Engineer: The binder covers a helical face of the target and the loops beside it. The target is a probable Fe(2+)-trafficking protein from the Terrabacteria group, possibly just one domain, and the binder is a nanobody.

Target sequence: MSRTVHCVKLGKDLPGLEEPPFPGALGERIYENVSAEAYELWKPHLTTIINHYGLNPADPETRRMLRQEMEAFFFGQENLEADNLSPDTVQQ

Starting nanobody: QVKLQESGGGLVQPGESLTLSCAVSVRDYMVGTLGWYRQAPGKQREMVASIIIGGNTKYLDSVKGRFTVSRDNTKNTVKLQMNSLKPEDTAIYYCNAELVRSGLFYQYWGQGTQVTVSS

The two are predicted to dock like this:
């Protein structure tokens, strides 16, 4: 039986993950607040940035950067206004 | 807030060298691609050199062998070493950064630094 979470990424109640995706505070936060569907959206984005920027997933610094981006991917909407940025608009 | 600050431009004679530097000041962004573009009067802006976080580079054909792009990922600084400068390298040089946050990609530009190579 799947559990339901209010998915902060997709803004609605959806089936959650069966268990935290990894140990620690971020894994627990994702488990409580991110649907299984939203977690699947992260996977293509992860692949894109690894390939686009030539990242080495075995490198500890790369892992730290990717975890930071994962946190922003799921929860970063709350911080965008504080940074005075427009994620939907690319202006030059 | 995001700021790109170029330095190192100036007036030189043909055959001399310059090093351009750009410091990228950001918080909570992945700084993915850093690069240098240039624009001479009456011409379109063109890519001169770029470097991704993993270290791979791209160069405009006319500068290959003379220019070298490098980056310091700890300081988010990109440099362009310009050797064997020619009058046709005269242009305003712009720093460019591609940043990533929350699944989105952003482009930011510096204000430019003038490089003049006079015969």
């Amino acid at each position: 039986m799947s559990r339901t979470v209010h998915c902060v990424k997709l803004g609605k109640d959806l089936p959650g993950l069966e268990e935290p995706p990894f140990p620690g505070a971020l894994g627990e936060r994702i488990y409580e607040n991110v649907s299984a569907e939203a977690y699947e959206l992260w996977k293509p984005h992860l692949t894109t940035i690894i390939n686009h920027y030539g990242l080495n997933p075995a490198d500890p610094e790369t892992r730290r950067m990717l975890r930071q981006e994962m946190e922003a991917f799921f929860f970063g909407q709350e911080n965008l206004e504080a940074d005075n940025l427009s994620p939907d608009t690319v202006q030059q | 807030q995001v700021k790109l600050q170029e330095s190192g431009g100036g007036l030189v004679q043909p055959g001399e060298s310059l090093t351009l530097s750009c410091a990228v000041s950001v918080r909570d962004y992945m700084v993915g691609t850093l690069g240098w573009y240039r624009q001479a009067p009456g011409k379109q802006r063109e890519m001169v050199a770029s470097i991704i976080i993993g270290g791979n580079t791209k160069y405009l054909d006319s500068v290959k062998g003379r220019f070298t792009v490098s980056r310091d990922n700890t300081k988010n600084t990109v440099k362009l070493q310009m050797n064997s400068l020619k009058p046709e390298d005269t242009a305003i040089y712009y720093c460019n950064a591609e940043l990533v946050r929350s699944g989105l990609f952003y482009q930011y530009w510096g204000q430019g630094t003038q490089v003049t190579v006079s015969s």

Where do they meet?

Analyst: Numbering each chain sequentially, with no antibody scheme, all three CDRs contribute. CDR1 and CDR2 lie against the target's Y53, L55 and M65. CDR3 runs along its helical residues H45, I49, H52, Y53, E69 and A72 and reaches the loop around P87. All structures and outcomes here are computed, not measured.

Engineer: What does S to T at position 102 do? In CDR3, that serine hydrogen-bonds through its backbone to the target's E69, and also to the backbone of A72.

Analyst: The mutant ranks lower than the starting design, which stays the parent, and it has no reliable pose. Threonine keeps the hydroxyl, but its extra methyl may not fit so close to the helix.

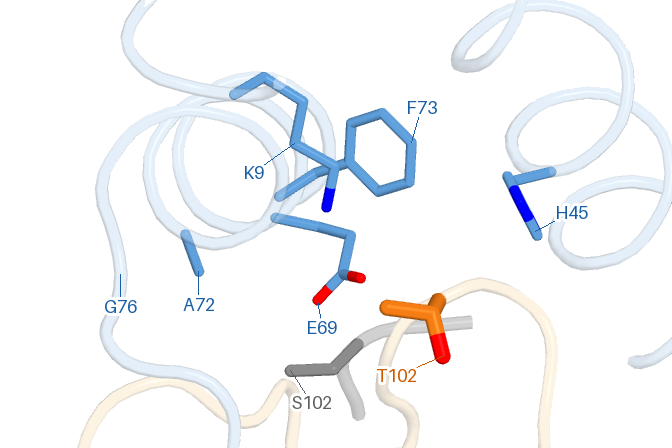
S to T at position 102 near the target's E69 and A72, with the old side chain gray, the new one orange and target residues blue. In every panel, a dashed line is a polar contact in that particular model; the text goes by what most predictions agree on, which may be fewer bonds.

Engineer: And V to W at position 100, where the CDR3 valine rests against the target's Y53?

Analyst: It is inferior by the score, and the complex cannot be modelled with confidence. An indole is probably too large for this spot.

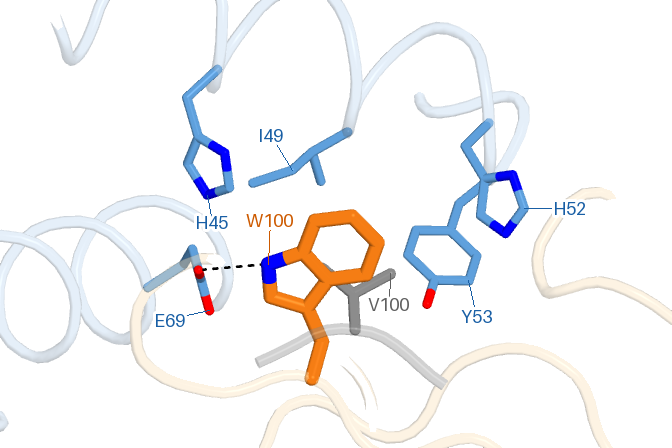
V to W at position 100, with the target's I49, Y53 and E69.

Engineer: The binder's R101 only grazes the target's E69, A72, G76, N79 and L80. How about R to M at position 101?

Analyst: That is predicted to impair binding. No dependable pose emerges, so the cause is unclear, but a flexible hydrophobic chain alone seems insufficient here.

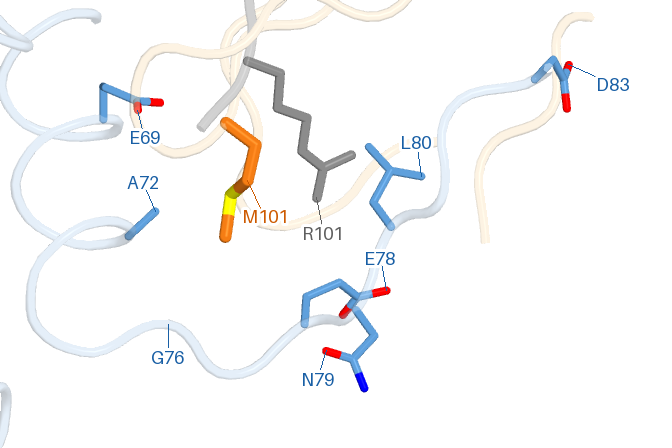
R to M at position 101, with the target's A72, G76 and L80.

Engineer: What about L to F at position 104? The CDR3 leucine leans on the target's P87.

Analyst: This mutant is superior by the score and becomes the parent. Yet the phenylalanine has no consistent contact with the target, so the contacts do not explain the gain.

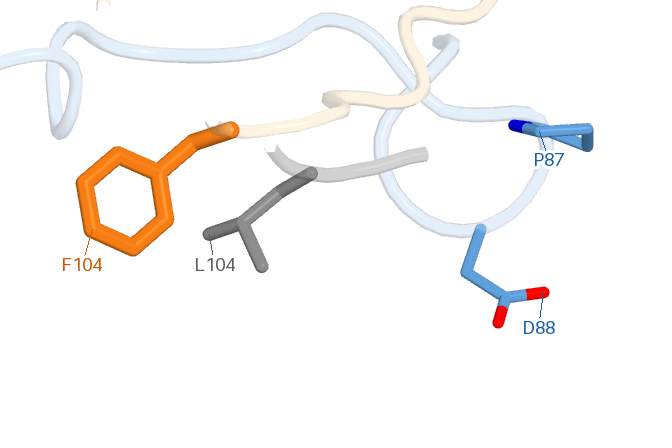
L to F at position 104, with the target's P87 and D88.

Engineer: In CDR1, T33 just brushes the target's Y53. What happens with T to R at position 33?

Analyst: It ranks far lower. The arginine lies against Y53, but the binder shifts. Its G54 loses a backbone hydrogen bond to that tyrosine, its I53 leaves the ring, and its F105 leaves the target's H45. New contacts from the binder's M30, V100 and G103 do not compensate. The long side chain probably pries CDR2 out of position.

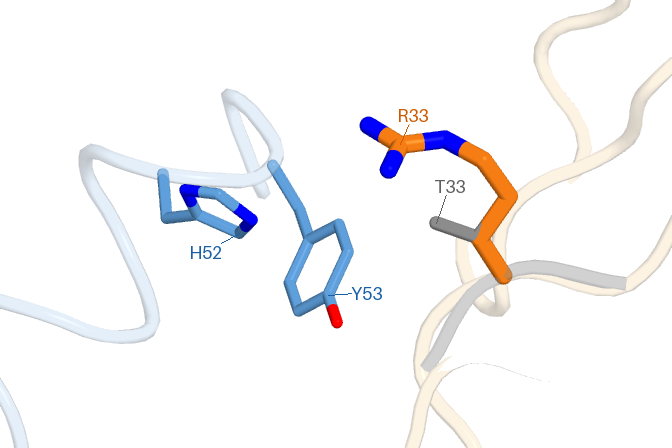
T to R at position 33, with the target's H52 and Y53 and the old binder laid onto the new pose.

Engineer: The binder's F105 nestles against the target's H45, I49 and Y53. How does F to Y at position 105 fare?

Analyst: It is predicted to impair binding. The tyrosine retains only Y53, although the binder's M30 picks up the target's I49. The added hydroxyl may be hard to accommodate on this largely nonpolar patch.

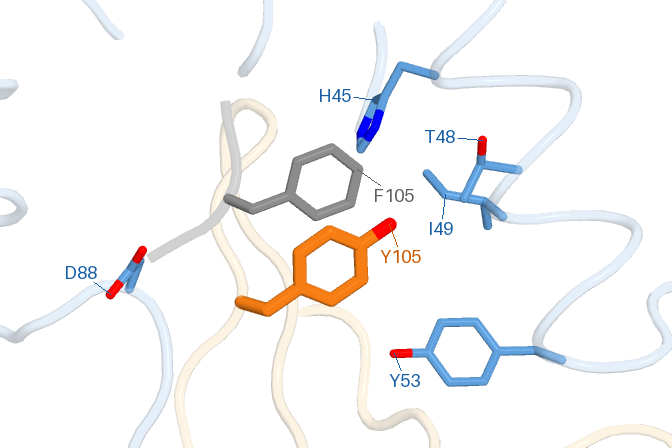
F to Y at position 105, with the target's H45, I49 and Y53.

Engineer: In the current parent, R101 sits against the target's A72. What about R to Y at position 101?

Analyst: The mutant ranks higher and is carried forward with F104. The tyrosine covers the target's A72, G76 and L80, and the binder's M30 gains contact with the target's Y53. A flat, rigid ring plausibly covers those small and nonpolar residues better than arginine or methionine can.

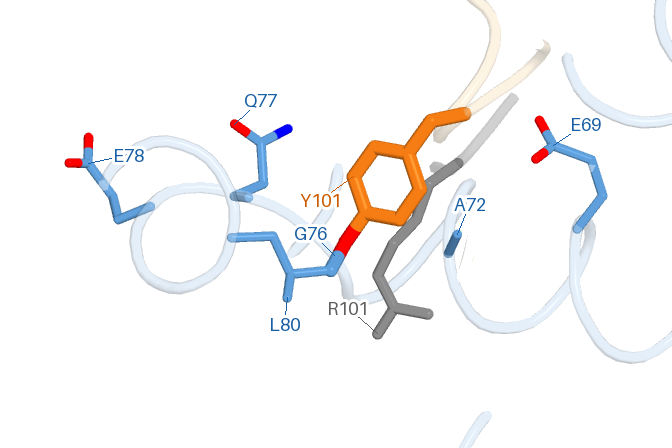
R to Y at position 101, with the target's A72, G76 and L80.

Engineer: The binder's V100 now touches the target's Y53 and E69. What does V to P at position 100 give?

Analyst: A mutant that is far inferior by the score. Proline contacts the target's I49 and Y53 but not E69. Some contacts form elsewhere, while the binder's Y29, I53 and S102 come away from the target's L85, Y53 and A72, respectively. Proline restricts the backbone and removes its NH, so it probably reshapes CDR3.

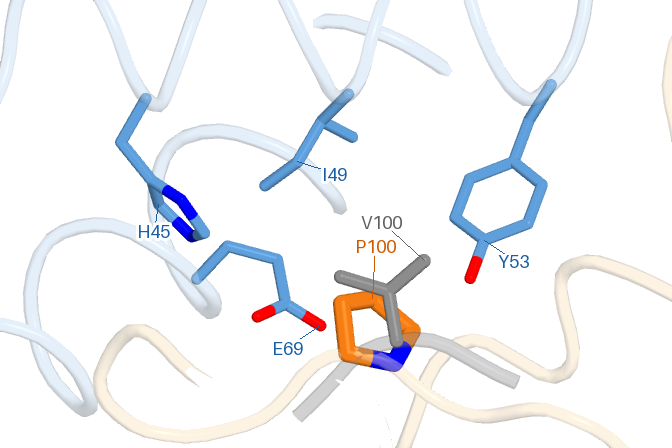
V to P at position 100, with the target's I49, Y53 and E69.

Engineer: In CDR2, I53 lies on the target's Y53, L55 and M65. And I to L at position 53?

Analyst: The ranking is about level, so the parent stays. Leucine reaches the same residues, as suits a similar hydrophobic side chain. The binder's Y29, F105 and Y106 lose contact with the target's L85, I49 and P87, respectively, at no evident cost.

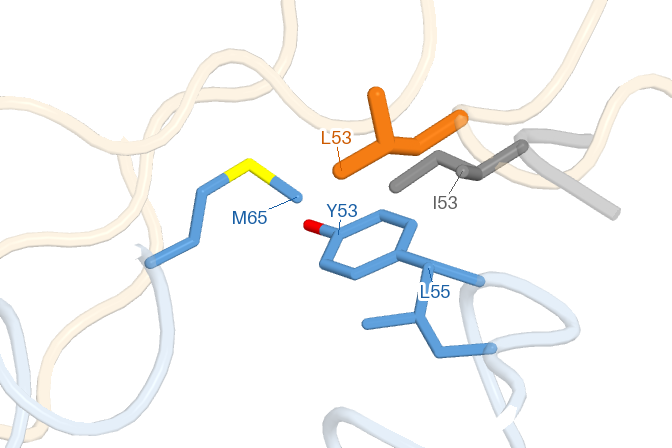
I to L at position 53, with the target's Y53, L55 and M65.

Engineer: What about G to F at position 32? This CDR1 glycine hardly reaches the target's Y53.

Analyst: It is predicted to impair binding severely, and no trustworthy pose is found. There may be no room for a ring, or the loop may need glycine's backbone freedom.

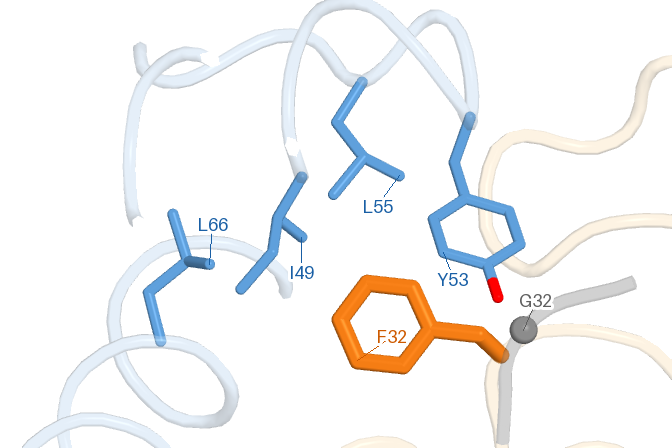
G to F at position 32, with the target's I49, Y53 and L55.

Engineer: And T to G at position 33, where the binder's threonine skims the target's Y53?

Analyst: It scores much the same and is not adopted. Glycine also only skims Y53, and the binder's M30 slips off that ring. Taken with the arginine result, this suggests that staying small matters more here than anything threonine contributes.

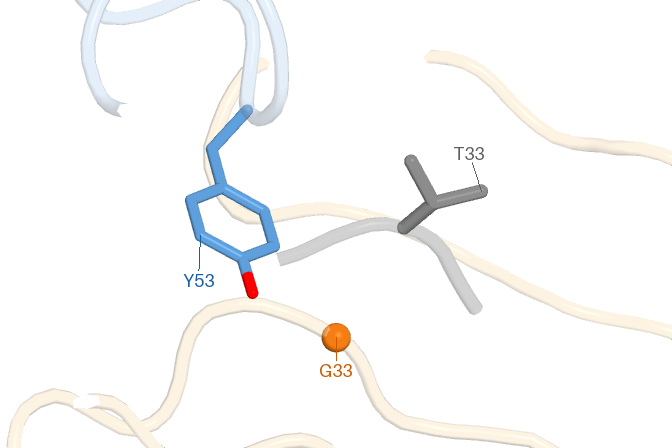
T to G at position 33, with the target's Y53.

Engineer: The binder's G54 forms a backbone-to-backbone hydrogen bond with the target's Y53. What does G to S at position 54 do?

Analyst: It ranks lower. The bond disappears, the serine scarcely meets Y53, and the binder moves. Its E98 stops packing against Y53 and its F105 leaves the target's H45, while M30, V100 and G103 find new partners. Glycine probably permits a turn or a close approach that even serine hinders.

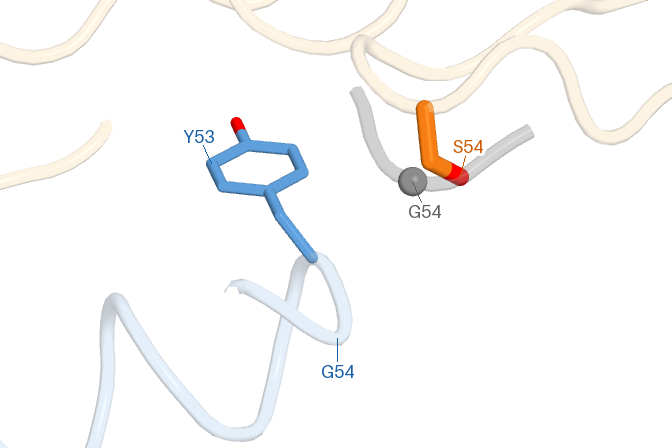
G to S at position 54, with the target's Y53 and G54.

Engineer: In CDR3, Y108 hydrogen-bonds to the backbone of the target's N84 and S86. How about Y to R at position 108?

Analyst: That is predicted to improve binding, and R108 joins F104 and Y101 in the parent. The arginine gives up those bonds and lies against the target's L85. Its positive charge may suit the nearby acidic D83 and D88, but this model shows no salt bridge, so that is conjecture.

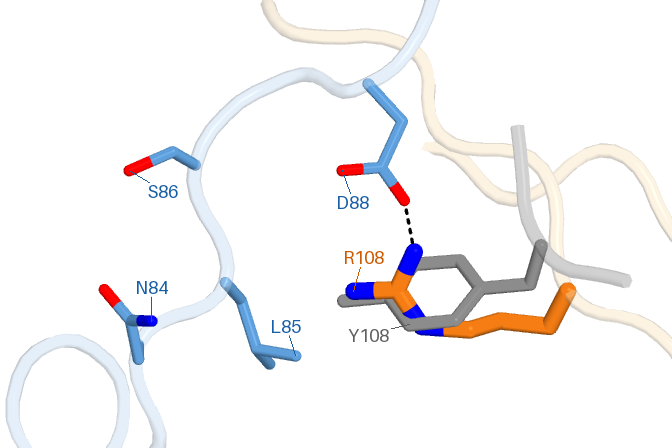
Y to R at position 108, with the target's N84, L85, S86 and D88.

Engineer: The binder's S102 still bonds to the target's E69 and A72, and also packs against A72. What about S to P at position 102?

Analyst: It ranks far lower, with no convincing pose. Proline has neither a backbone NH nor a hydroxyl to donate hydrogen bonds. Together with threonine, it suggests a tight site that depends on serine's small size and bonding geometry.

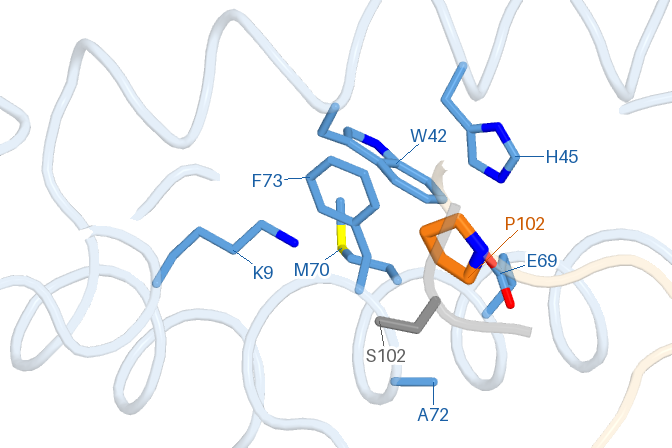
S to P at position 102, laid onto the earlier design's pose, with the target's H45, E69 and A72.

Engineer: The binder's Y101 rests on the target's A72 and L80 and now hydrogen-bonds to the backbone of Q77. What does Y to R at position 101 do in this parent?

Analyst: The reversal is far inferior by the score. Arginine holds only L80. The binder's Y29 gains a hydrogen bond to the target's D83, but its I53, V100 and S102 lose packing on the target's M65, E69 and A72, respectively. The tyrosine seems to steady its neighbors as well as making its own contacts.

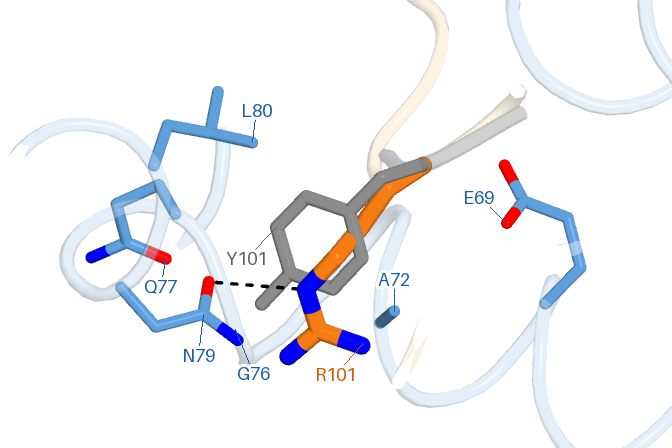
Y to R at position 101, with the target's A72, Q77 and L80.

Engineer: And Y to N at position 101, replacing that same ring on the target's A72, Q77 and L80?

Analyst: It is predicted to impair binding. Asparagine keeps just L80, though the binder's V2 and Y29 gain the target's L85 and L80, respectively. It can form hydrogen bonds, but probably lacks tyrosine's reach and flat surface.

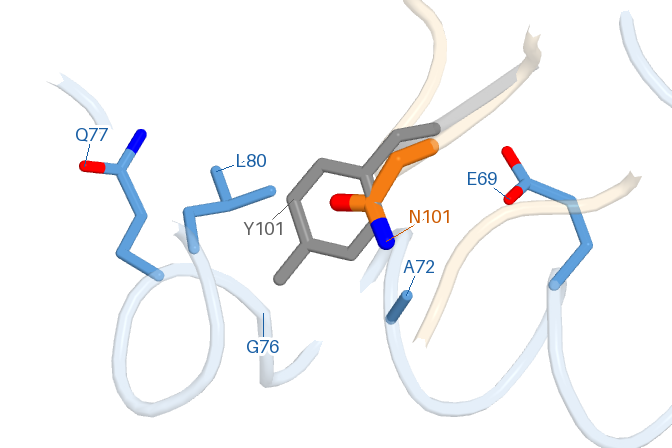
Y to N at position 101, with the target's A72, Q77 and L80.

Engineer: What about I to F at position 53, where the binder's isoleucine spans the target's Y53, L55 and M65?

Analyst: The score is essentially unchanged, and the parent stands. The ring keeps L55 and M65 but leaves Y53, and the pose moves. The binder's R108 forms a salt bridge with the target's D83 and its V100 reaches I49, while its Y106 loses L85. The gains and losses may cancel.

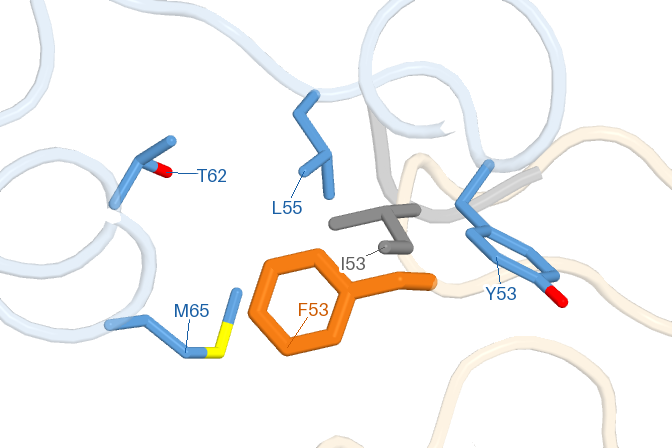
I to F at position 53, with the target's Y53, L55 and M65.

Engineer: And I to W at position 53, against those same target residues?

Analyst: It ranks alongside the parent without replacing it. Tryptophan likewise contacts L55 and M65, and the binder's M30 and V100 gain the target's L55 and I49, respectively. This site seems open enough for hydrophobic side chains of quite different sizes.

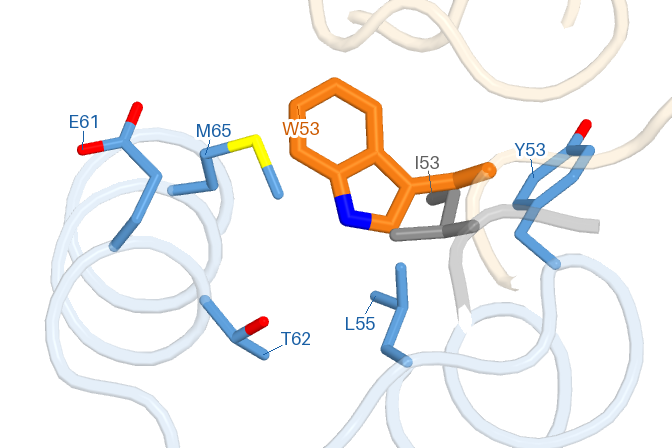
I to W at position 53, with the target's Y53, L55 and M65.

Engineer: In CDR1, Y29 lies against the target's L85. What happens with Y to N at position 29?

Analyst: The mutant is inferior by the score. Asparagine makes only glancing contact with the target's Q68, the binder shifts, and its V100 replaces its M30 on the target's I49. A short polar side chain probably cannot substitute for a ring against leucine.

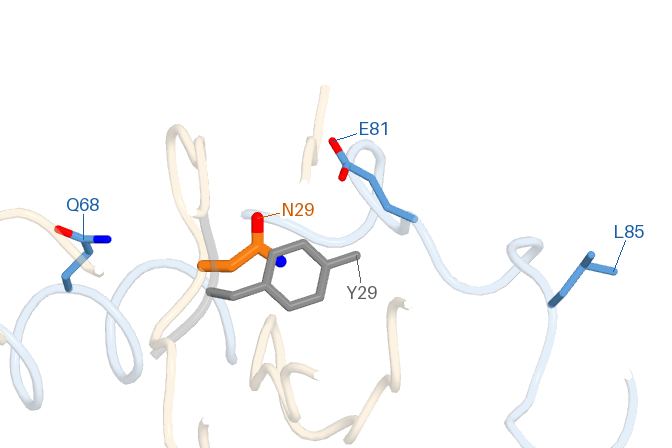
Y to N at position 29, with the target's Q68, E81 and L85.

Engineer: Which design comes out best overall?

Analyst: The one with R to Y at position 101, L to F at position 104 and Y to R at position 108. It ranks far higher than the start, although its predicted interface is only moderately confident.

Final nanobody: QVKLQESGGGLVQPGESLTLSCAVSVRDYMVGTLGWYRQAPGKQREMVASIIIGGNTKYLDSVKGRFTVSRDNTKNTVKLQMNSLKPEDTAIYYCNAELVYSGFFYQRWGQGTQVTVSS

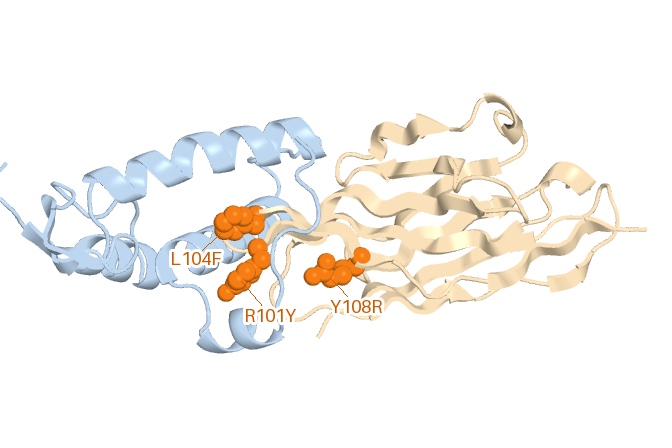
The whole final complex, with the target pale blue, the binder pale orange and the side chains that differ from the start as orange spheres.

Engineer: So what does this target want from a binder?

Analyst: The predictions favor surrounding the target's Y53. The binder's M30, I52, I53, V100 and F105 pack around it, while E98 hydrogen-bonds to it and to the target's H52, and G54 bonds to its backbone. In the binder, they favor glycine at 32 and 54, a small residue at 33, valine at 100 and phenylalanine at 105. Position 53 accepts various hydrophobic side chains.

Along the target's E69 to L80 stretch, they favor tyrosine at binder position 101 and serine at 102, with the backbone of 102 and 103 bonding to E69. By the target's L85, they favor tyrosine at binder position 29 and arginine at 108. Phenylalanine at 104 is preferred for reasons the contacts leave open. The changes predicted to be costly are added bulk at 32, 33, 54, 100 or 102, proline at 100 or 102, a hydroxyl on the ring at 105, and loss of the ring at 29 or 101.